Reshaping an antibody against an iron-sulfur cluster assembly protein

The target is an iron-sulfur cluster assembly protein from Pseudomonadaceae, possibly a single domain of it: MAVPNELARQAETALAEWIDPLLGRDLLSIGAITKLEAFTFRLFVDVELGFPAASHAPLLTRELERHLLTRTQAKAVKVSVSWTVNAVNAGDWLANCGNDSQG

The starting binder is an antibody Fv: VH: QVQLVQSGAEVKKPGSSVKVSCKASGGTSSIESISWVRQAPGQGLEWMGWISMKRNGANYAQKFQGRVIITADESSNTAYMELNSLKSEDTAVYYCAKRTRIPDQGGGRSSVYLLNIWGQGTMVTVSS VL: DIVLTQTPLSLPVSLGDQASISCRSSQSSGGLQSRSSIHWYLQKPGQSPKLLIYKVSNRFSGVPDRFSGSGSGTDFTLKISRVEAEDLGVYFCSQDLSWTETTFGAGTKLELK

Computed backbone of the complex, before any changes:
Amino acid sequence: MAVPNELARQAETALAEWIDPLLGRDLLSIGAITKLEAFTFRLFVDVELGFPAASHAPLLTRELERHLLTRTQAKAVKVSVSWTVNAVNAGDWLANCGNDSQG
Amino acid sequence: QVQLVQSGAEVKKPGSSVKVSCKASGGTSSIESISWVRQAPGQGLEWMGWISMKRNGANYAQKFQGRVIITADESSNTAYMELNSLKSEDTAVYYCAKRTRIPDQGGGRSSVYLLNIWGQGTMVTVSS
Amino acid sequence: DIVLTQTPLSLPVSLGDQASISCRSSQSSGGLQSRSSIHWYLQKPGQSPKLLIYKVSNRFSGVPDRFSGSGSGTDFTLKISRVEAEDLGVYFCSQDLSWTETTFGAGTKLELK
Repeated sequence: MAVPNELARQAETALAEWIDPLLGRDLLSIGAITKLEAFTFRLFVDVELGFPAASHAPLLTRELERHLLTRTQAKAVKVSVSWTVNAVNAGDWLANCGNDSQG
Repeated sequence: QVQLVQSGAEVKKPGSSVKVSCKASGGTSSIESISWVRQAPGQGLEWMGWISMKRNGANYAQKFQGRVIITADESSNTAYMELNSLKSEDTAVYYCAKRTRIPDQGGGRSSVYLLNIWGQGTMVTVSS
Repeated sequence: DIVLTQTPLSLPVSLGDQASISCRSSQSSGGLQSRSSIHWYLQKPGQSPKLLIYKVSNRFSGVPDRFSGSGSGTDFTLKISRVEAEDLGVYFCSQDLSWTETTFGAGTKLELK
């Protein structure tokens, strides 16, 4: 049986493995994961994106929840996606993700 | 500005238990999570565990698993740490600390969780 | 399990000296590189610890610019360019292994000669 600390470690490994199809990067390396919490067999992940993501968020939520359920011992996963937008951060976000995808 | 206020000093006998409270006040947002850290006299800091108030869950350092119970009352913004089967080596100052996310200036690329707000500490003395 | 080794354990100084404190992590994992989770705290005599430096090199709000942090991999350093009386106390490095676990070094006591 997984203890909460081990589940959090499994989740971090799984997050690093999953490449977002829009961003071409894992969410950990771009700093989009703002919270990761594990309790017994429950796993909670908060994602904050730097661009308006209303159209991408459902895909991200569904695929990441499925990935975490498959790759960890979690029995319940809740992924919550939000975003912030400002002129400085939005430009940097998109440029960095696009450049890394092409590289 | 959030402040963490802890319950007062306690003197306990070996084999008994202690319950230390940590009340958050002075902020407008509820506390999301609290860590507990202790410090024996003349020694370093030792992490004991933490609680998420919104997720209704606690995690413990392996050393304290089975002896420590961390709980919270969301309505009063108060966390509690109970340590059972006290021994003389449990004599220490017990701190609560708020975990806080600190965004990087200029659109940082990573989440940072810090222990940036600490309670004043609660001295627990275990002596026969 | 991560062990943080601080050196020296005691650092006697005169006011105005430069000071350098080292923190070595027993583990150089990809998780550490992706998140840069080394932080520094100061505990002044009779007080609770206070955050100084987060993510290796970022000064927390209100921390004077005479404090600087550096390092990578397993080796990290806190420097004080000109020690003042208010800087005396015990310095702890810390590291997060998972999003909730925290480990502390044993501390370095900065004290007057």

The site centers on strands carrying Lys35, Glu37, Phe39 and Phe44, flanked by helices and loops. Binder residues are marked VH or VL, unmarked residues belong to the target, and numbering is sequential along each chain. All structures and binding effects here are computed, not measured. Each candidate is compared with the reference, the best design so far.

Problem: VH Arg55, in CDR-H2, forms a salt bridge with Glu37 and lies against Phe39 and Phe44. What does VH R55T do?

Solution: Predicted affinity is much lower, and no reliable pose emerges. Threonine is probably too short to cover this patch.

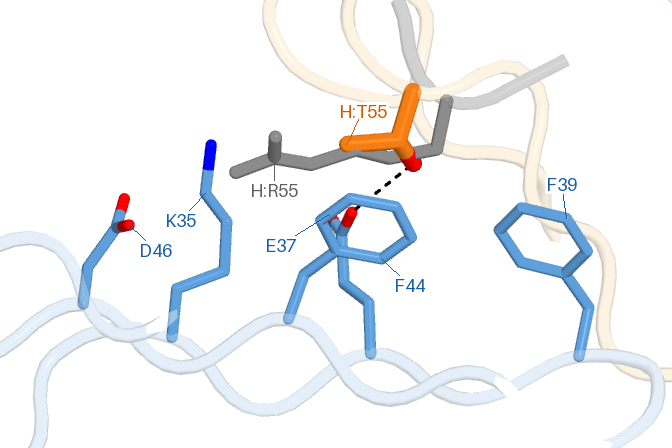
VH R55T near Glu37, Phe39 and Phe44, with the old side chain gray, the new one orange and target residues blue. The close-ups each come from a single predicted structure, whose polar contacts are dashed; some don't hold up in repeat predictions, and the text doesn't count them.

Problem: VH Gly57 only grazes Phe39 and Arg42. How does VH G57F fare?

Solution: Predicted affinity is about the same. The ring meets Phe39, Arg42 and Phe44, but the pose shifts and VH Ser52 leaves Phe39, perhaps offsetting the gain.

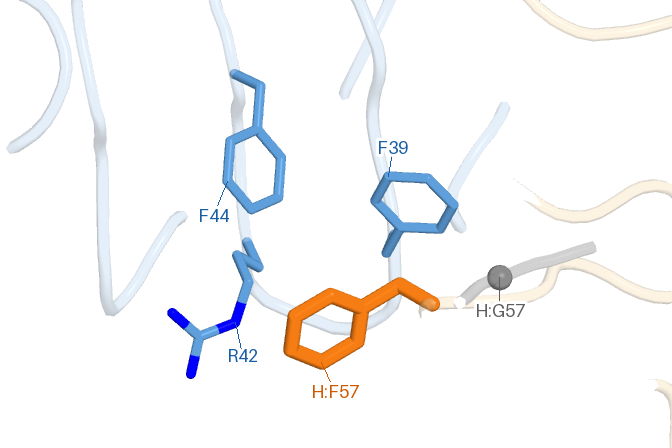
VH G57F beside Phe39, Arg42 and Phe44.

Problem: VL Trp99, in CDR-L3, rests on Leu28, Ile33, Lys35 and Leu36. What follows from VL W99L?

Solution: The candidate has far lower predicted affinity and no dependable pose. Leucine is hydrophobic too, but likely cannot replace tryptophan's broad surface.

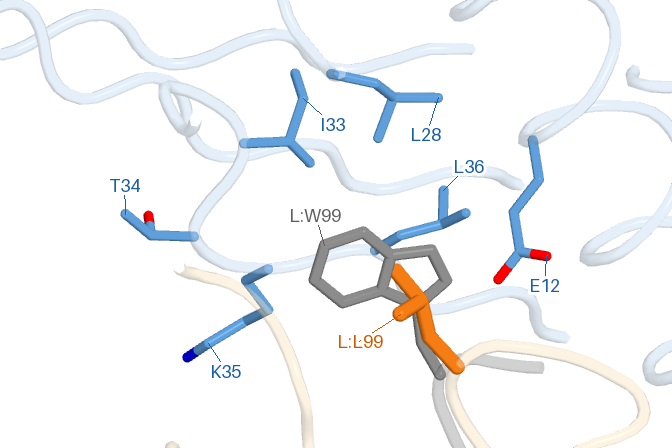
VL W99L with Leu28, Ile33, Lys35 and Leu36.

Problem: VH Ser110, in CDR-H3, brushes Gly31. What about VH S110R?

Solution: Predicted affinity is higher, and this becomes the reference. In a shifted pose, the long, positive side chain forms a salt bridge with Asp100, a plausible source of the gain.

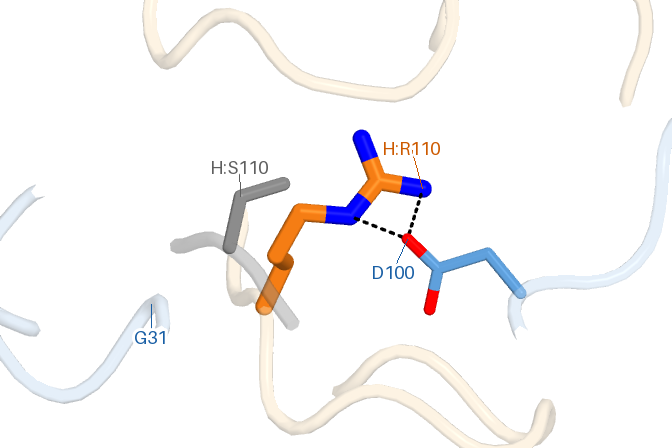
VH S110R near Gly31 and Asp100.

Problem: VH Asn56 makes a backbone hydrogen bond with Arg42. What happens with VH N56Y?

Solution: Predicted affinity is lower. The pose moves and tyrosine hardly reaches Arg42, suggesting that a bulky ring sits poorly in this part of CDR-H2.

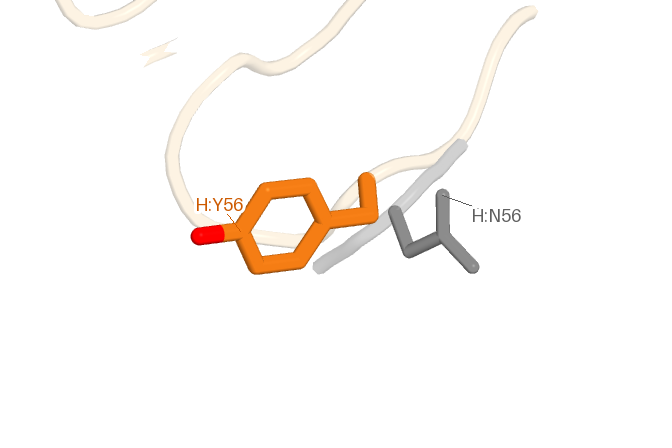
VH N56Y, with no target residue near enough to draw.

Problem: VH Arg109 leans on Trp93. Does VH R109Y change things?

Solution: Predicted affinity holds roughly steady. Tyrosine keeps the Trp93 contact and adds Cys97, so packing may matter more than charge here.

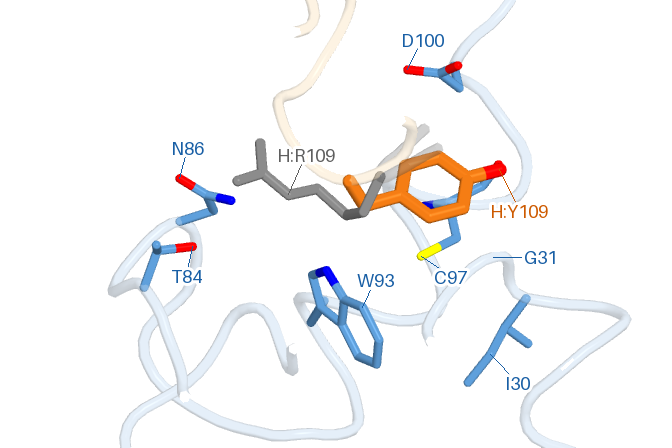
VH R109Y near Trp93 and Cys97.

Problem: VL Arg35, in CDR-L1, lies at the edge of contact with Glu12. What is the effect of VL R35S?

Solution: The substitution lowers predicted affinity. Serine finds no lasting contact, and VL Trp99 leaves Leu28. Losing a positive charge near Glu12 may contribute, although VH Arg110 now pairs with that glutamate.

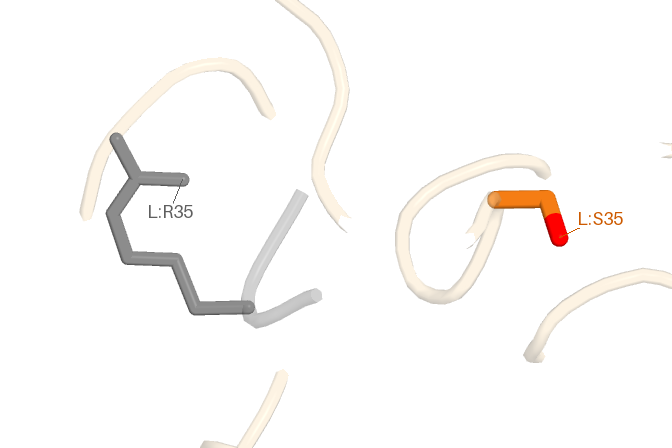
VL R35S, with the old binder overlaid on the new pose and no target residue close enough to show.

Problem: VH Asn59 sits against Phe39. Where does VH N59T lead?

Solution: Predicted affinity falls. Threonine hydrogen-bonds to the Ala38 backbone but gives up Phe39, while VL Trp99 loses Leu28. That lost packing may outweigh new VL contacts with Met1 and Ala2.

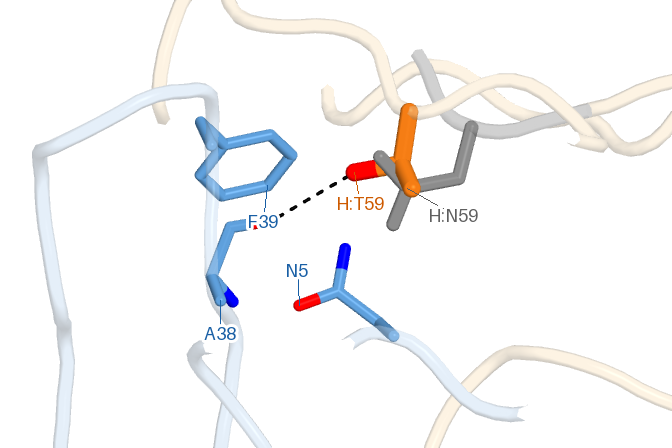
VH N59T with Asn5, Ala38 and Phe39.

Problem: VH Trp50 presses on Glu37 and Phe39. How does VH W50M compare?

Solution: With higher predicted affinity, it joins VH S110R in the reference. Methionine keeps only Phe39, and VL Trp99 comes off Leu28. The contacts do not explain the gain, though a slimmer, flexible side chain may let the surfaces settle together.

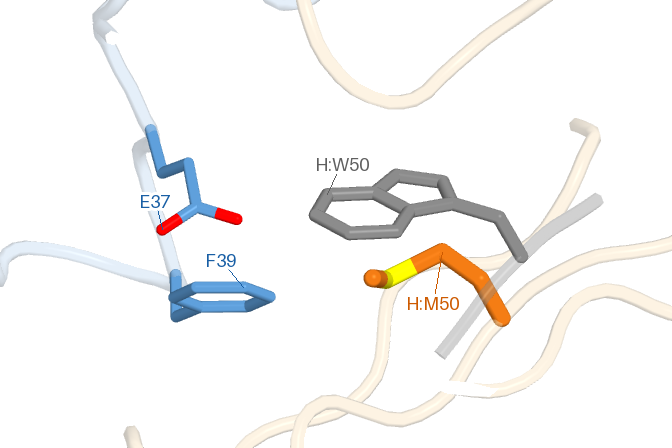
VH W50M beside Glu37 and Phe39.

Problem: VL Trp99 now lies on Lys35 and Leu36. What does VL W99Y bring?

Solution: Predicted affinity is lower. Tyrosine holds Leu36 but loses Lys35. Together with the leucine result, this suggests that the position needs tryptophan's larger ring system.

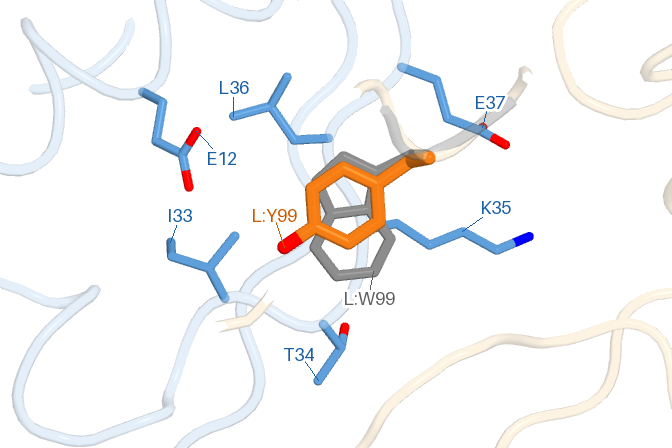
VL W99Y with Lys35, Leu36 and their neighbors.

Problem: VH Asn56 still has its backbone hydrogen bond to Arg42. What comes of VH N56W?

Solution: Predicted affinity drops sharply. The bond survives in a shifted pose, so its loss cannot be the cause. As with tyrosine, bulk is the likelier trouble.

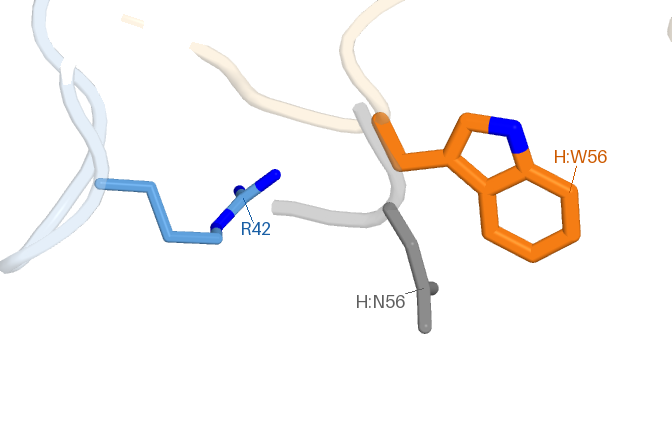
VH N56W next to Arg42.

Problem: VL Glu101 makes only light contact with Asn5. How does VL E101P turn out?

Solution: The candidate's predicted affinity is much lower. Proline touches Ala2, and VL Trp99 slips off Lys35. Proline's rigid backbone may distort CDR-L3 and displace the tryptophan.

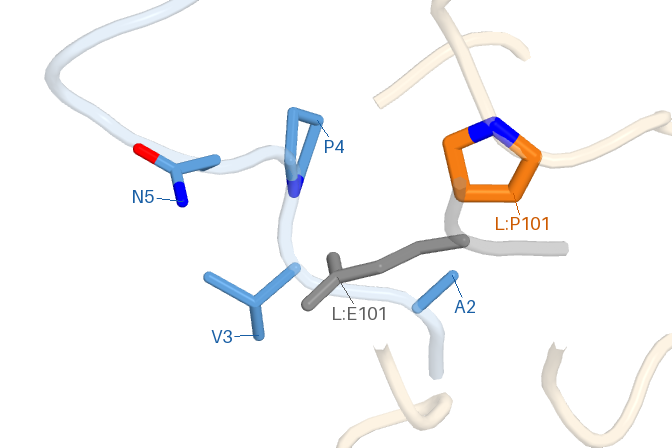
VL E101P near Ala2, Val3, Pro4 and Asn5.

Problem: VL Leu32 skims Glu12. What results from VL L32R?

Solution: Predicted affinity is lower. Despite its complementary charge, arginine makes no stable target contact. The pose shifts, and VH Arg99 replaces VH Arg55 as the partner of Glu37, possibly a poor trade.

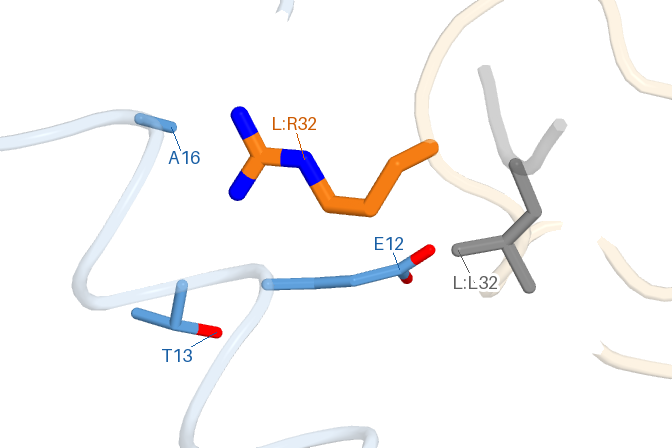
VL L32R with Glu12, Thr13 and Ala16.

Problem: VH Arg55 now forms salt bridges with Glu37 and Asp46, covers Phe39 and Phe44, and has a backbone hydrogen bond with Arg42. What does VH R55Y do?

Solution: Predicted affinity is essentially unchanged. Tyrosine keeps the phenylalanine and Arg42 contacts, lies against Lys35 and Glu37, and hydrogen-bonds to Asp46. Given the threonine result, reach and packing seem more important than charge.

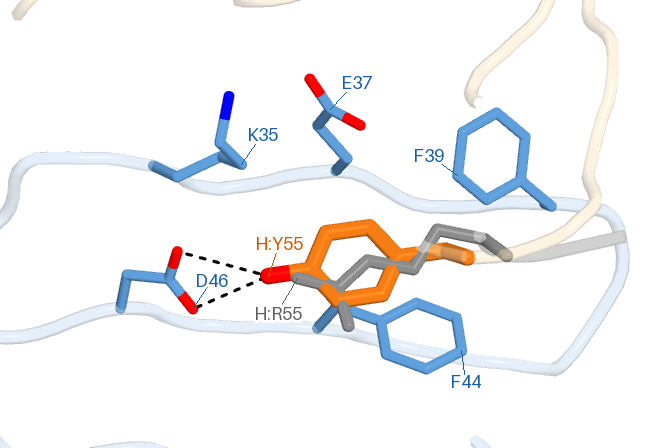
VH R55Y among Lys35, Glu37, Phe39, Phe44 and Asp46.

Problem: VH Ala58 scarcely meets Phe39. What happens with VH A58K?

Solution: Predicted affinity is higher, so the reference takes this substitution too. Lysine also scarcely meets Phe39, but the pose shifts and VL Trp99 gains a hydrogen bond to Glu12. The benefit may be indirect.

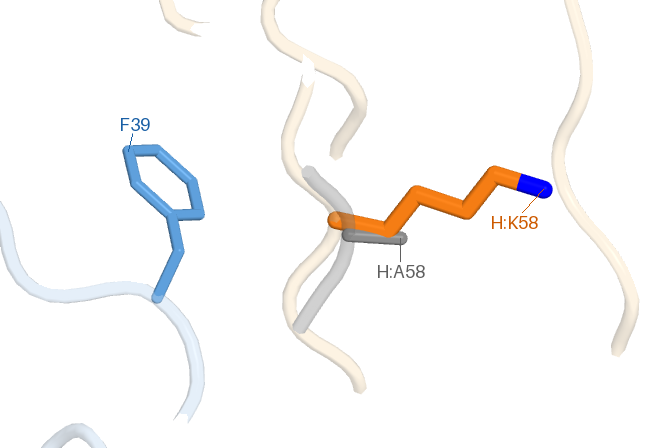
VH A58K beside Phe39.

Problem: VL Thr100 lightly touches Glu37 and Phe39. How does VL T100K fare?

Solution: Predicted affinity is far lower, with no trustworthy pose. A long, charged side chain may not fit beside VL Trp99, even with Glu37 nearby.

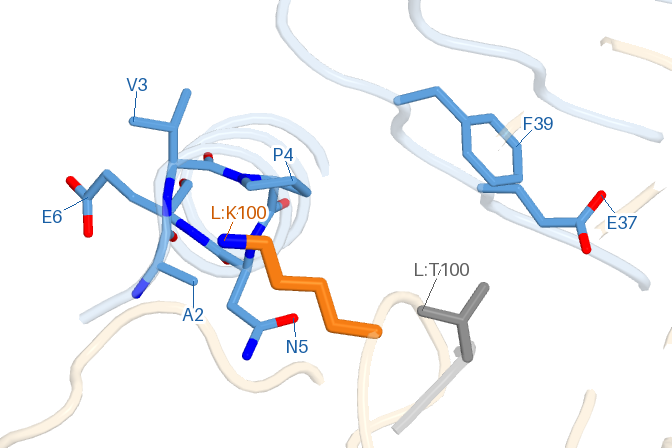
VL T100K overlaid on the earlier design's pose, near Asn5, Glu37 and Phe39.

Problem: VH Gly107 just reaches Asn86. What follows from VH G107A?

Solution: Predicted affinity stays about level, and the reference stands. Alanine grazes Asp100 instead, so this position appears peripheral.

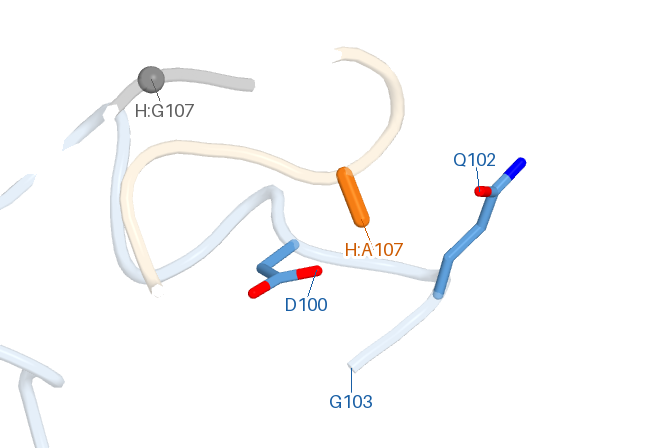
VH G107A near Asp100, Gln102 and Gly103, with the old binder overlaid on the new pose.

The best design carries VH W50M+A58K+S110R, with a confidently modelled interface and much higher predicted affinity than the start: VH: QVQLVQSGAEVKKPGSSVKVSCKASGGTSSIESISWVRQAPGQGLEWMGMISMKRNGKNYAQKFQGRVIITADESSNTAYMELNSLKSEDTAVYYCAKRTRIPDQGGGRRSVYLLNIWGQGTMVTVSS VL: DIVLTQTPLSLPVSLGDQASISCRSSQSSGGLQSRSSIHWYLQKPGQSPKLLIYKVSNRFSGVPDRFSGSGSGTDFTLKISRVEAEDLGVYFCSQDLSWTETTFGAGTKLELK

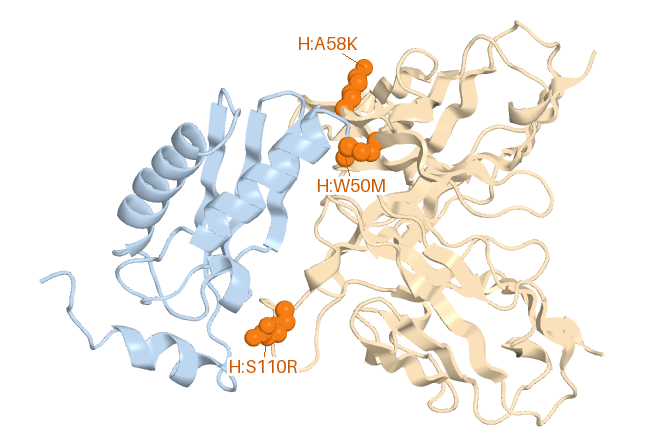
The final complex, with the target pale blue, the binder pale orange and the substituted side chains as orange spheres.

The predictions favor a binder with two anchors on the target's strands. VH position 55 needs a large side chain, arginine or tyrosine, that covers Phe39 and Phe44 while offering a polar group to Asp46. VL position 99 favors tryptophan, spread from Ile33 to Leu36 and hydrogen-bonded to Glu12. Around them, the models prefer methionine at VH 50 and asparagine at VH 59 against Phe39, asparagine at VH 56 beside Arg42, and arginine or tyrosine at VH 109 against Trp93.

Positive charge is favored only in certain places. Lysine at VH 58 and arginine at VH 110 raise predicted affinity, although the lysine makes little contact and the Asp100 salt bridge is not evident in the final model. Arginine is also worth keeping at VL 35. The predictions argue against shrinking either anchor, placing large aromatic rings at VH 56 or proline at VL 101, and adding a positive side chain at VL 32 or VL 100 simply because a glutamate lies close by.